Q: What surface of the target does the binder cover?

A: A largely nonpolar patch of strands and adjoining loops on an alpha-1,2-mannosidase family domain protein from Mycobacterium. The minibinder, 84 residues long, lays its first and third helices against it. Nothing here is measured in a lab: every structure and outcome is computed.

Q: The target sequence is: MTVNVPRPIVTIAPGTTGTVTLDAQRMIDGAGDYTITGMSTAGGITVAPVSGRFANDGSASVNVAITVSQAVPEEYYLVYLTTTVGESNRSSVVLVVVMDMESYG

The starting binder is: SQEEFMRALITLNEMLNEARRIMRRYPGMSLEEVKRRVVEKYRRKLRELGNLKELVLEIFEDFAEVIFKMVRLANRLERIFGKQ

In silico complex, binder last:
């Protein structure tokens, strides 16, 4: 299985939710179930777990929601995503830029 | 282990914020000099990562390059719109 994050940098205002797209491709044809989980380097940044099923051609394109609490300082953070299919897994790293758009930085 | 990987991610996170800080404080500094300063500052922490050091450095260089371009773009936009 290969996993790609085409845009691995996301900007999210404190107190809001952003998304990142993850493209996965199985090496073997056929439907299968995937699970995506994540963790962050900061308390207050959370990743909503996602489960789904690969298309018949072995592909999946998945939007993963990342929520940043209001209290998270405006810094850079990392989110580590794990995509699991059966006993196989792949890791992806996303840079989360926490920025209050009202400041026009 | 997962604990070692998380320590590597935390170190990588710190390095990226340090790179951003240097870029903002010294906007004329080259990307190569920014990277050199950050790697030197984190030399001991990187050594403590063992076999994860090379992975961290690889990811750091990729993200540092993107951050550098974003900071330069932000500076150009501020000059264009902030001069009104």
């Amino acid at each position: 299985m290969t996993v790609n994050v085409p845009r691995p940098i996301v900007t999210i205002a404190p107190g809001t939710t952003g998304t990142v797209t993850l493209d996965a491709q199985r090496m073997i044809d056929g439907a299968g179930d995937y699970t995506i989980t994540g963790m962050s380097t900061a308390g207050g940044i959370t990743v909503a777990p996602v489960s789904g099923r690969f298309a018949n051609d072995g592909s999946a394109s998945v939007n993963v929601a990342i929520t940043v609490s209001q209290a998270v300082p405006e810094e850079y953070y990392l989110v580590y995503l794990t995509t699991t299919v059966g006993e196989s897994n792949r890791s992806s790293v996303v840079l989360v830029v926490v920025m209050d758009m009202e400041s026009y930085g | 282990s997962q604990e070692e990987f998380m320590r590597a991610l935390i170190t990588l996170n710190e390095m990226l914020n340090e790179a951003r800080r240097i870029m903002r404080r010294y906007p004329g500094m080259s990307l190569e000099e920014v990277k050199r300063r950050v790697v030197e500052k984190y030399r001991r922490k990187l050594r403590e990562l063992g076999n994860l050091k090379e992975l961290v450095l690889e990811i750091f260089e990729d993200f540092a390059e993107v951050i550098f371009k974003m900071v330069r773009l932000a500076n150009r936009l501020e000059r264009i719109f902030g001069k009104q």

Each design is compared with the parent sequence, the best one so far. True or false: the replacement I67Y is predicted to weaken binding.

A: True, by a wide margin. The binder's Ile67, on helix 3, rests against the target's Tyr76 and Leu95. With tyrosine there, no reliable bound arrangement emerges. The longer, rigid ring may not fit where the compact branched chain does.

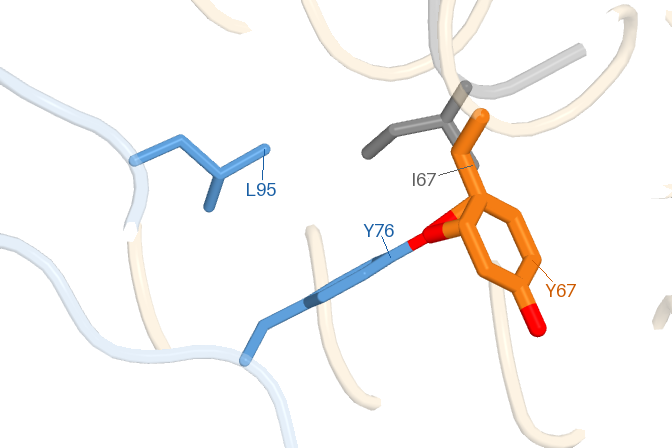
I67Y near the target's Tyr76 and Leu95, with the old side chain gray, the new one orange and target residues blue. These views use one predicted model apiece and draw its polar contacts as dashes; a bond that most other predictions lack is treated as absent in the text.

Q: Is the F63E design expected to bind better than the parent sequence?

A: No, it is predicted to be a far poorer binder. Phe63, on binder helix 3, nestles among the target's Pro8, Ile9, Val93 and Leu95, while the glutamate version cannot be placed with confidence. Burying a charge among these greasy side chains is probably costly.

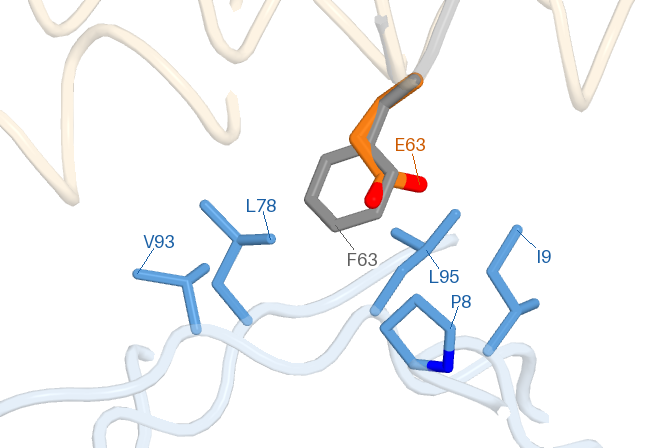
F63E, laid onto the earlier design's pose, with the target's Pro8, Ile9, Leu78, Val93 and Leu95.

Q: Could M6F cost the binder some of its grip?

A: No, the predicted grip stays about as before. Met6, on binder helix 1, only grazes the target's Met39, Ser40 and Thr41. Phenylalanine settles against Met39 and Thr41, and the binder's Ile10 also reaches Thr41. The added contact brings no clear benefit, so Met6 stays.

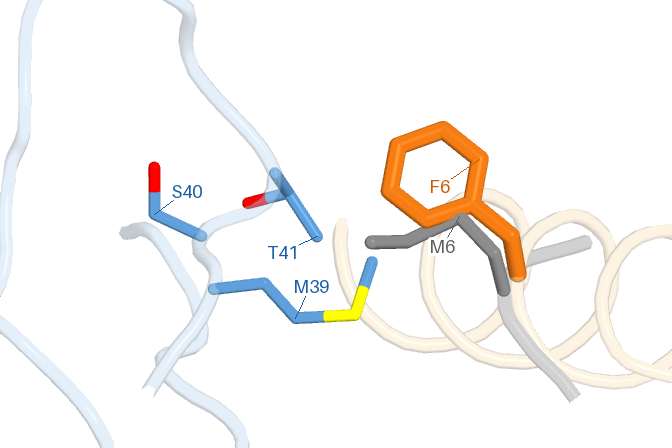
M6F beside the target's Met39, Ser40 and Thr41.

Q: Do M6T, N13M and R20Y together give the target a stronger partner?

A: No, a much weaker one is predicted, with no dependable pose. All three lie on binder helix 1. In the parent sequence, Met6 makes only light contact, but Asn13 hydrogen-bonds to the target's Thr41 and Tyr76 backbone, and Arg20 lies against Tyr76 and forms a salt bridge with Glu75. Losing those polar links could matter, though no single replacement can be blamed.

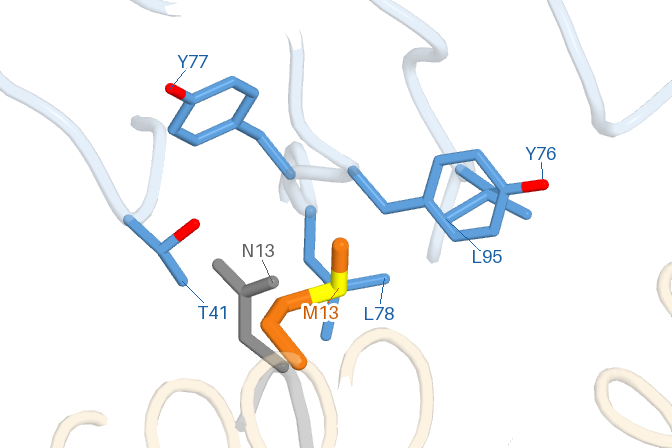
N13M, laid onto the earlier design's pose, with the target's Thr41, Tyr76, Tyr77, Leu78 and Leu95.

Q: Is L9Y expected to keep, gain or lose binding?

A: It is expected to lose a great deal. Leu9, on binder helix 1, leans on the target's Tyr80. Tyrosine keeps that contact and adds the target's Val93, while the binder's Met6 takes over from Phe5 against Tyr80. The reshuffle suggests that the larger, more polar ring disturbs a snug fit.

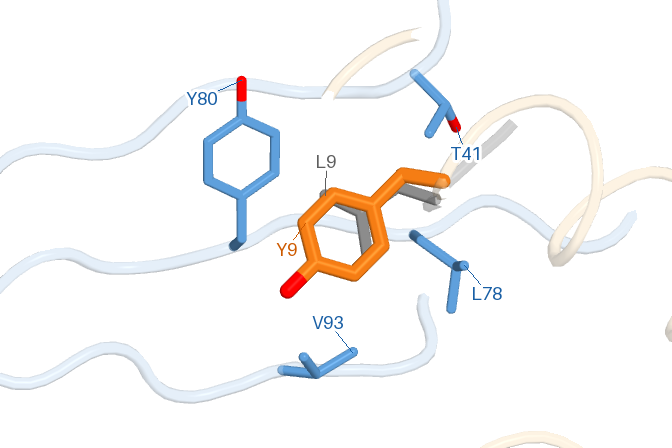
L9Y among the target's Thr41, Leu78, Tyr80 and Val93.

Q: What happens to binding when the binder carries A74E?

A: Predicted binding improves, and this design becomes the parent sequence. Ala74, on binder helix 3, has no lasting contact, whereas glutamate brushes the target's Met99 and Tyr104. The binder's Glu78 now meets Tyr104, and the target's Val93 exchanges the binder's Phe63 for Leu9. The gain may come from better seating against the target's C-terminal end, since the glutamate itself touches so little.

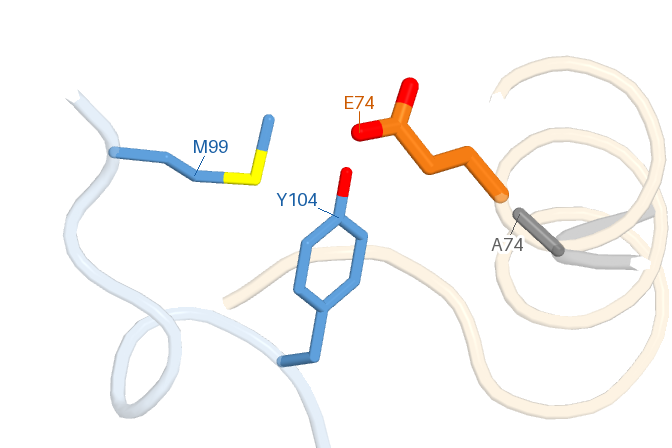
A74E near the target's Met99 and Tyr104.

Q: True or false: L12H makes the binder weaker in the predictions.

A: True, much weaker. Leucine and histidine at this helix 1 position both contact the target's Leu78. The binder's Leu16 also reaches Leu78 and its Glu74 hydrogen-bonds to the target's Tyr76, but its Phe63 loses the target's Pro8. A polar ring is plausibly a poor match for the nonpolar Leu78.

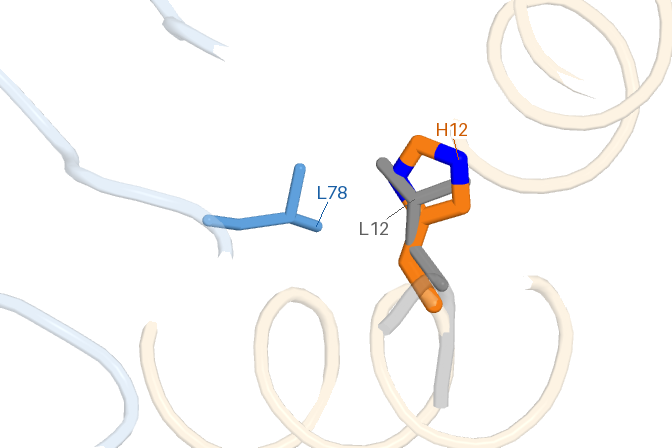
L12H against the target's Leu78.

Q: Is the design with F63Y, I67L and E74M a better binder?

A: No, it is computed to be far poorer. On binder helix 3, Tyr63 hydrogen-bonds to the target backbone at Pro8, Val93 and Leu95, keeping phenylalanine's packing with Ile9 and Leu95 but not with Pro8. Leu67 retains the target's Tyr76 but loses Leu95, and Met74 lies against its Tyr104. The effects cannot be separated, but the new hydrogen bonds do not rescue the combination.

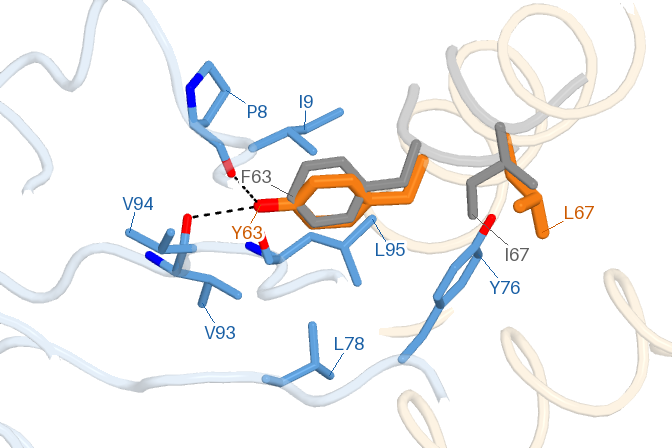
F63Y and I67L with the target's Pro8, Ile9, Tyr76, Leu78, Val93, Val94 and Leu95.

Q: Could L9Q loosen the binder's hold?

A: Yes, the modelled hold loosens sharply. The binder's Leu9 now sits against the target's Tyr80 and Val93, and with glutamine the complex has no trustworthy arrangement. Taken with L9Y, this suggests the site prefers a medium-sized, wholly nonpolar side chain.

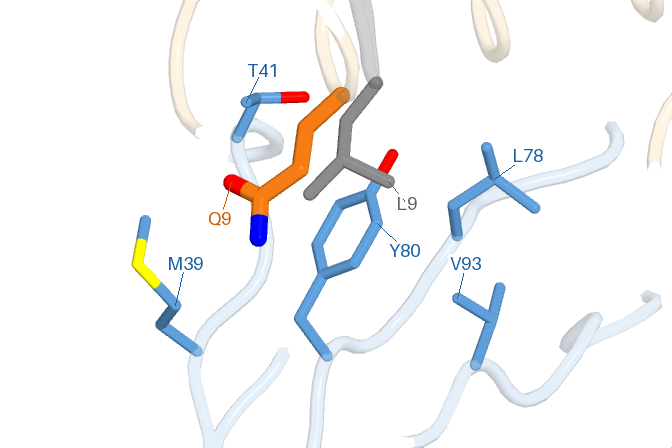
L9Q with the target's Met39, Thr41, Leu78, Tyr80 and Val93.

Q: Do E74Q, E78F and K83I make a stronger partner for the target?

A: No, the prediction is a weaker one. In the parent sequence, the binder's Glu74 skims the target's Met99 and Tyr104, Glu78 rests on Tyr104, and Lys83, in the binder's tail, meets Ser103 and Tyr104. None of the new residues holds a contact, and the binder's Leu9 loses the target's Val93. Releasing the target's C-terminal end probably explains the decline.

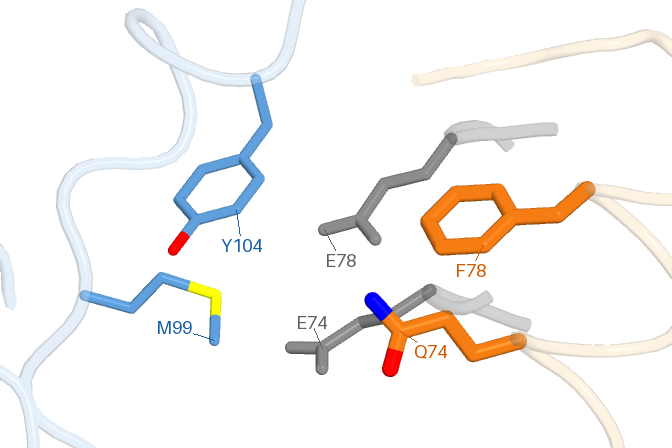
E74Q and E78F near the target's Met99 and Tyr104.

Q: Should a design with I10L, V66A and Q84T keep, gain or lose binding?

A: It is predicted to gain, and all three are carried forward. On binder helix 1, Leu10 reaches the target's Thr41, which Ile10 does not steadily touch. On helix 3, Ala66 keeps only a trace of valine's contact with the target's Ile9. In the tail, Thr84 gives up glutamine's packing with the target's Ser103 and Gly105, but keeps the backbone hydrogen bond to Ser103 and adds another to that residue's backbone. The binder's Lys83 bonds to Ser103 too. A better-anchored tail may help, but the credit cannot be divided.

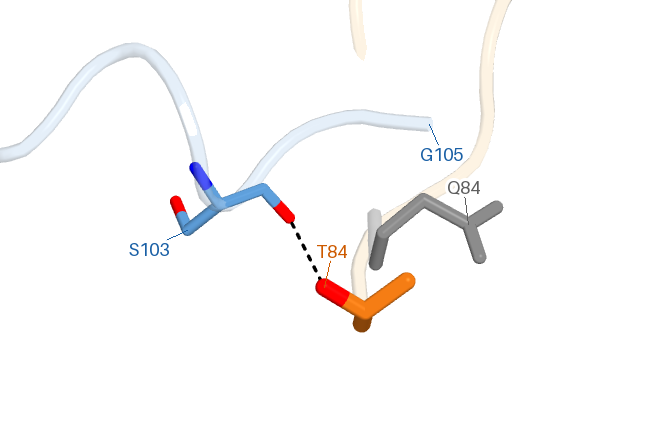
Q84T beside the target's Ser103 and Gly105.

Q: What does N13Q do to binding?

A: Predicted binding stays level, so the parent sequence stands. Like asparagine, the binder's Gln13 hydrogen-bonds to the target's Thr41 and touches Tyr77 and Leu78, but its bond to the target backbone moves from Tyr76 to Leu78. The longer amide seems to offer an equivalent fit.

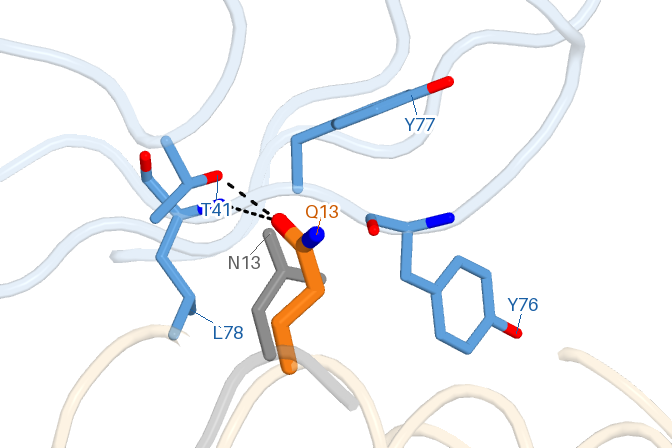
N13Q with the target's Thr41, Tyr76, Tyr77 and Leu78.

Q: True or false: N13V, L73E and N75L together weaken binding.

A: False; computed binding barely shifts, and the set is not kept. The binder's Val13 loses asparagine's hydrogen bonds yet still fits against the target's Thr41, Tyr77 and Leu78. Positions 73 and 75, on binder helix 3, stay clear of the target before and after. The hydrogen bonds at position 13 therefore look dispensable.

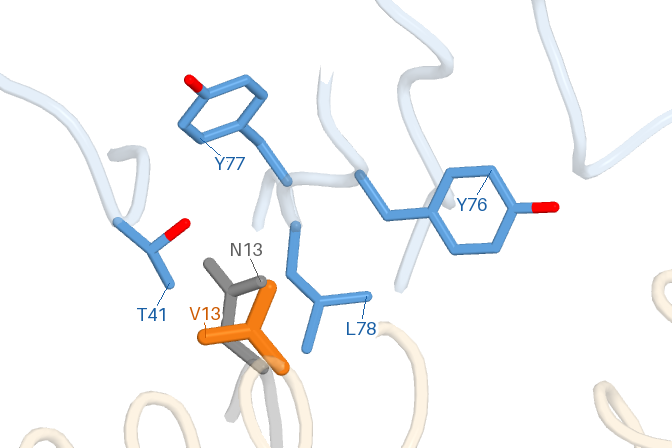
N13V with the target's Thr41, Tyr76, Tyr77 and Leu78.

Q: Does the design with E74F, E78D and G82L bind better?

A: No, it is a poorer binder by prediction. In the parent sequence, the binder's Glu74 touches the target's Met99, Glu78 touches Tyr104, and Gly82 makes a backbone hydrogen bond with Gly105. All of these vanish, as do the links from the binder's Lys83 to Ser103 and Tyr104. Aspartate may be too short, or leucine may restrict a tail that glycine leaves flexible, but neither is tested alone.

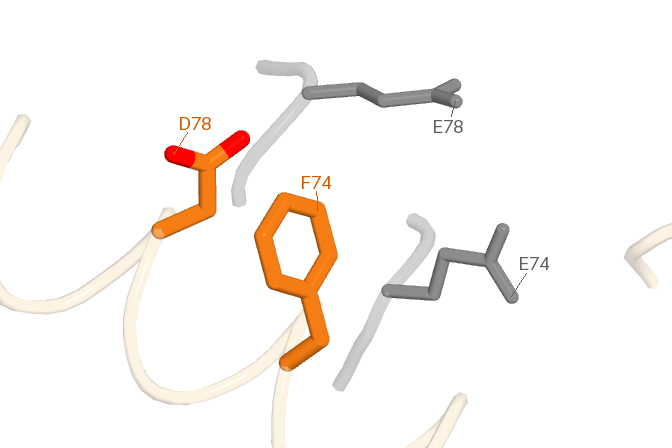
E74F and E78D, with the old binder laid onto the new pose and no target residue close enough to draw.

Q: Could E78M cost the binder some grip?

A: No, the expected grip is about the same, and Glu78 stays. Methionine at this helix 3 position lies against the target's Tyr104 just as glutamate does, although the binder's tail loses hydrogen bonds to the target's Ser103 and Gly105. A long, flexible side chain seems to matter more here than charge.

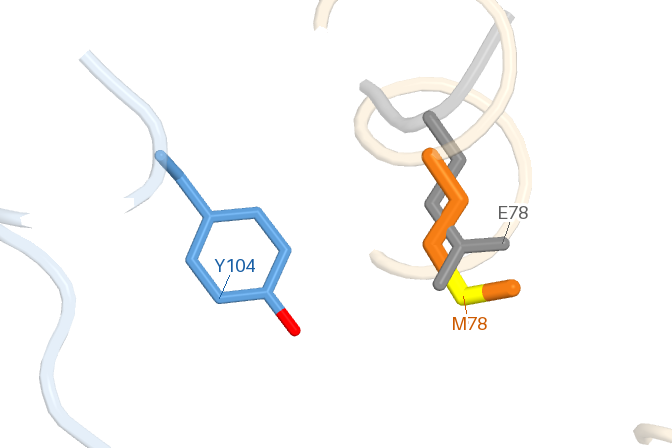
E78M against the target's Tyr104.

Q: Do F5I, N13V and K69P give the target a stronger partner?

A: Yes, a stronger one is predicted, and all three are kept. On binder helix 1, Ile5 preserves phenylalanine's contact with the target's Tyr80, and Val13 again sits against Thr41, Tyr77 and Leu78 without hydrogen bonds. Position 69 is out of contact either way, though proline could bend helix 3. On that helix, Ile67 loses the target's Leu95 and Met70 loses its Val97. The contacts do not explain the gain.

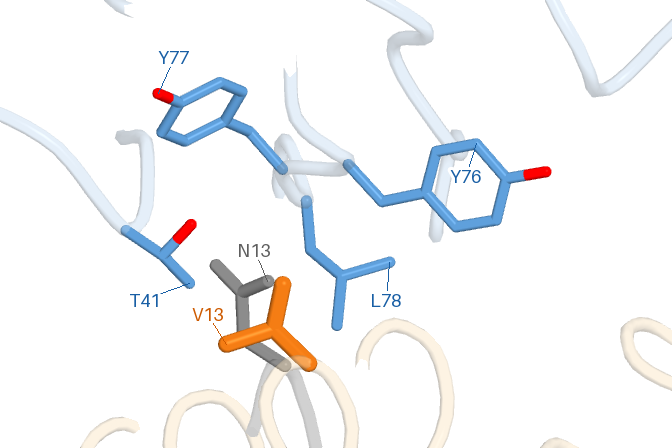
N13V among the target's Thr41, Tyr76, Tyr77 and Leu78.

Q: Which design is best overall?

A: That last one, which carries F5I, I10L, N13V, V66A, K69P, A74E and Q84T. It has a confidently modelled interface and is predicted to bind far better than the starting binder.

Its sequence is: SQEEIMRALLTLVEMLNEARRIMRRYPGMSLEEVKRRVVEKYRRKLRELGNLKELVLEIFEDFAEAIFPMVRLENRLERIFGKT

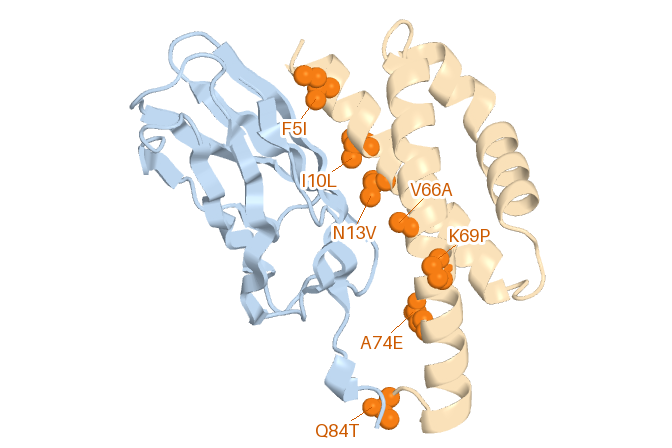
The final complex, with the target pale blue, the binder pale orange and side chains that differ from the start as orange spheres.

Q: What does this target want from a binder?

A: The predictions favor a closely fitted nonpolar core: the binder's Leu9 on the target's Tyr80, Leu12 on Leu78, Phe63 among Pro8, Ile9, Val93 and Leu95, and Ile67 on Tyr76. They disfavor polar or charged replacements at binder positions 9, 12 and 63, and tyrosine at 9 or 67, even when new contacts appear.

Nearby there is more freedom. Binder position 6 accepts methionine or phenylalanine, and position 13 accepts asparagine, glutamine or valine. The binder's Asn17 and Arg20 flank the target's Tyr76 in the final model, though neither is tested alone.

At the target's C-terminal end, the predictions favor glutamate at binder position 74, a long flexible side chain at 78 against the target's Tyr104, and a tail that stays attached. In the final model, the binder's Lys83 lies on Tyr104 and forms a salt bridge with the target's Glu74, while Thr84 pairs with the backbone of the target's Ser103. Combinations that strip the contacts from this end are predicted to bind less well.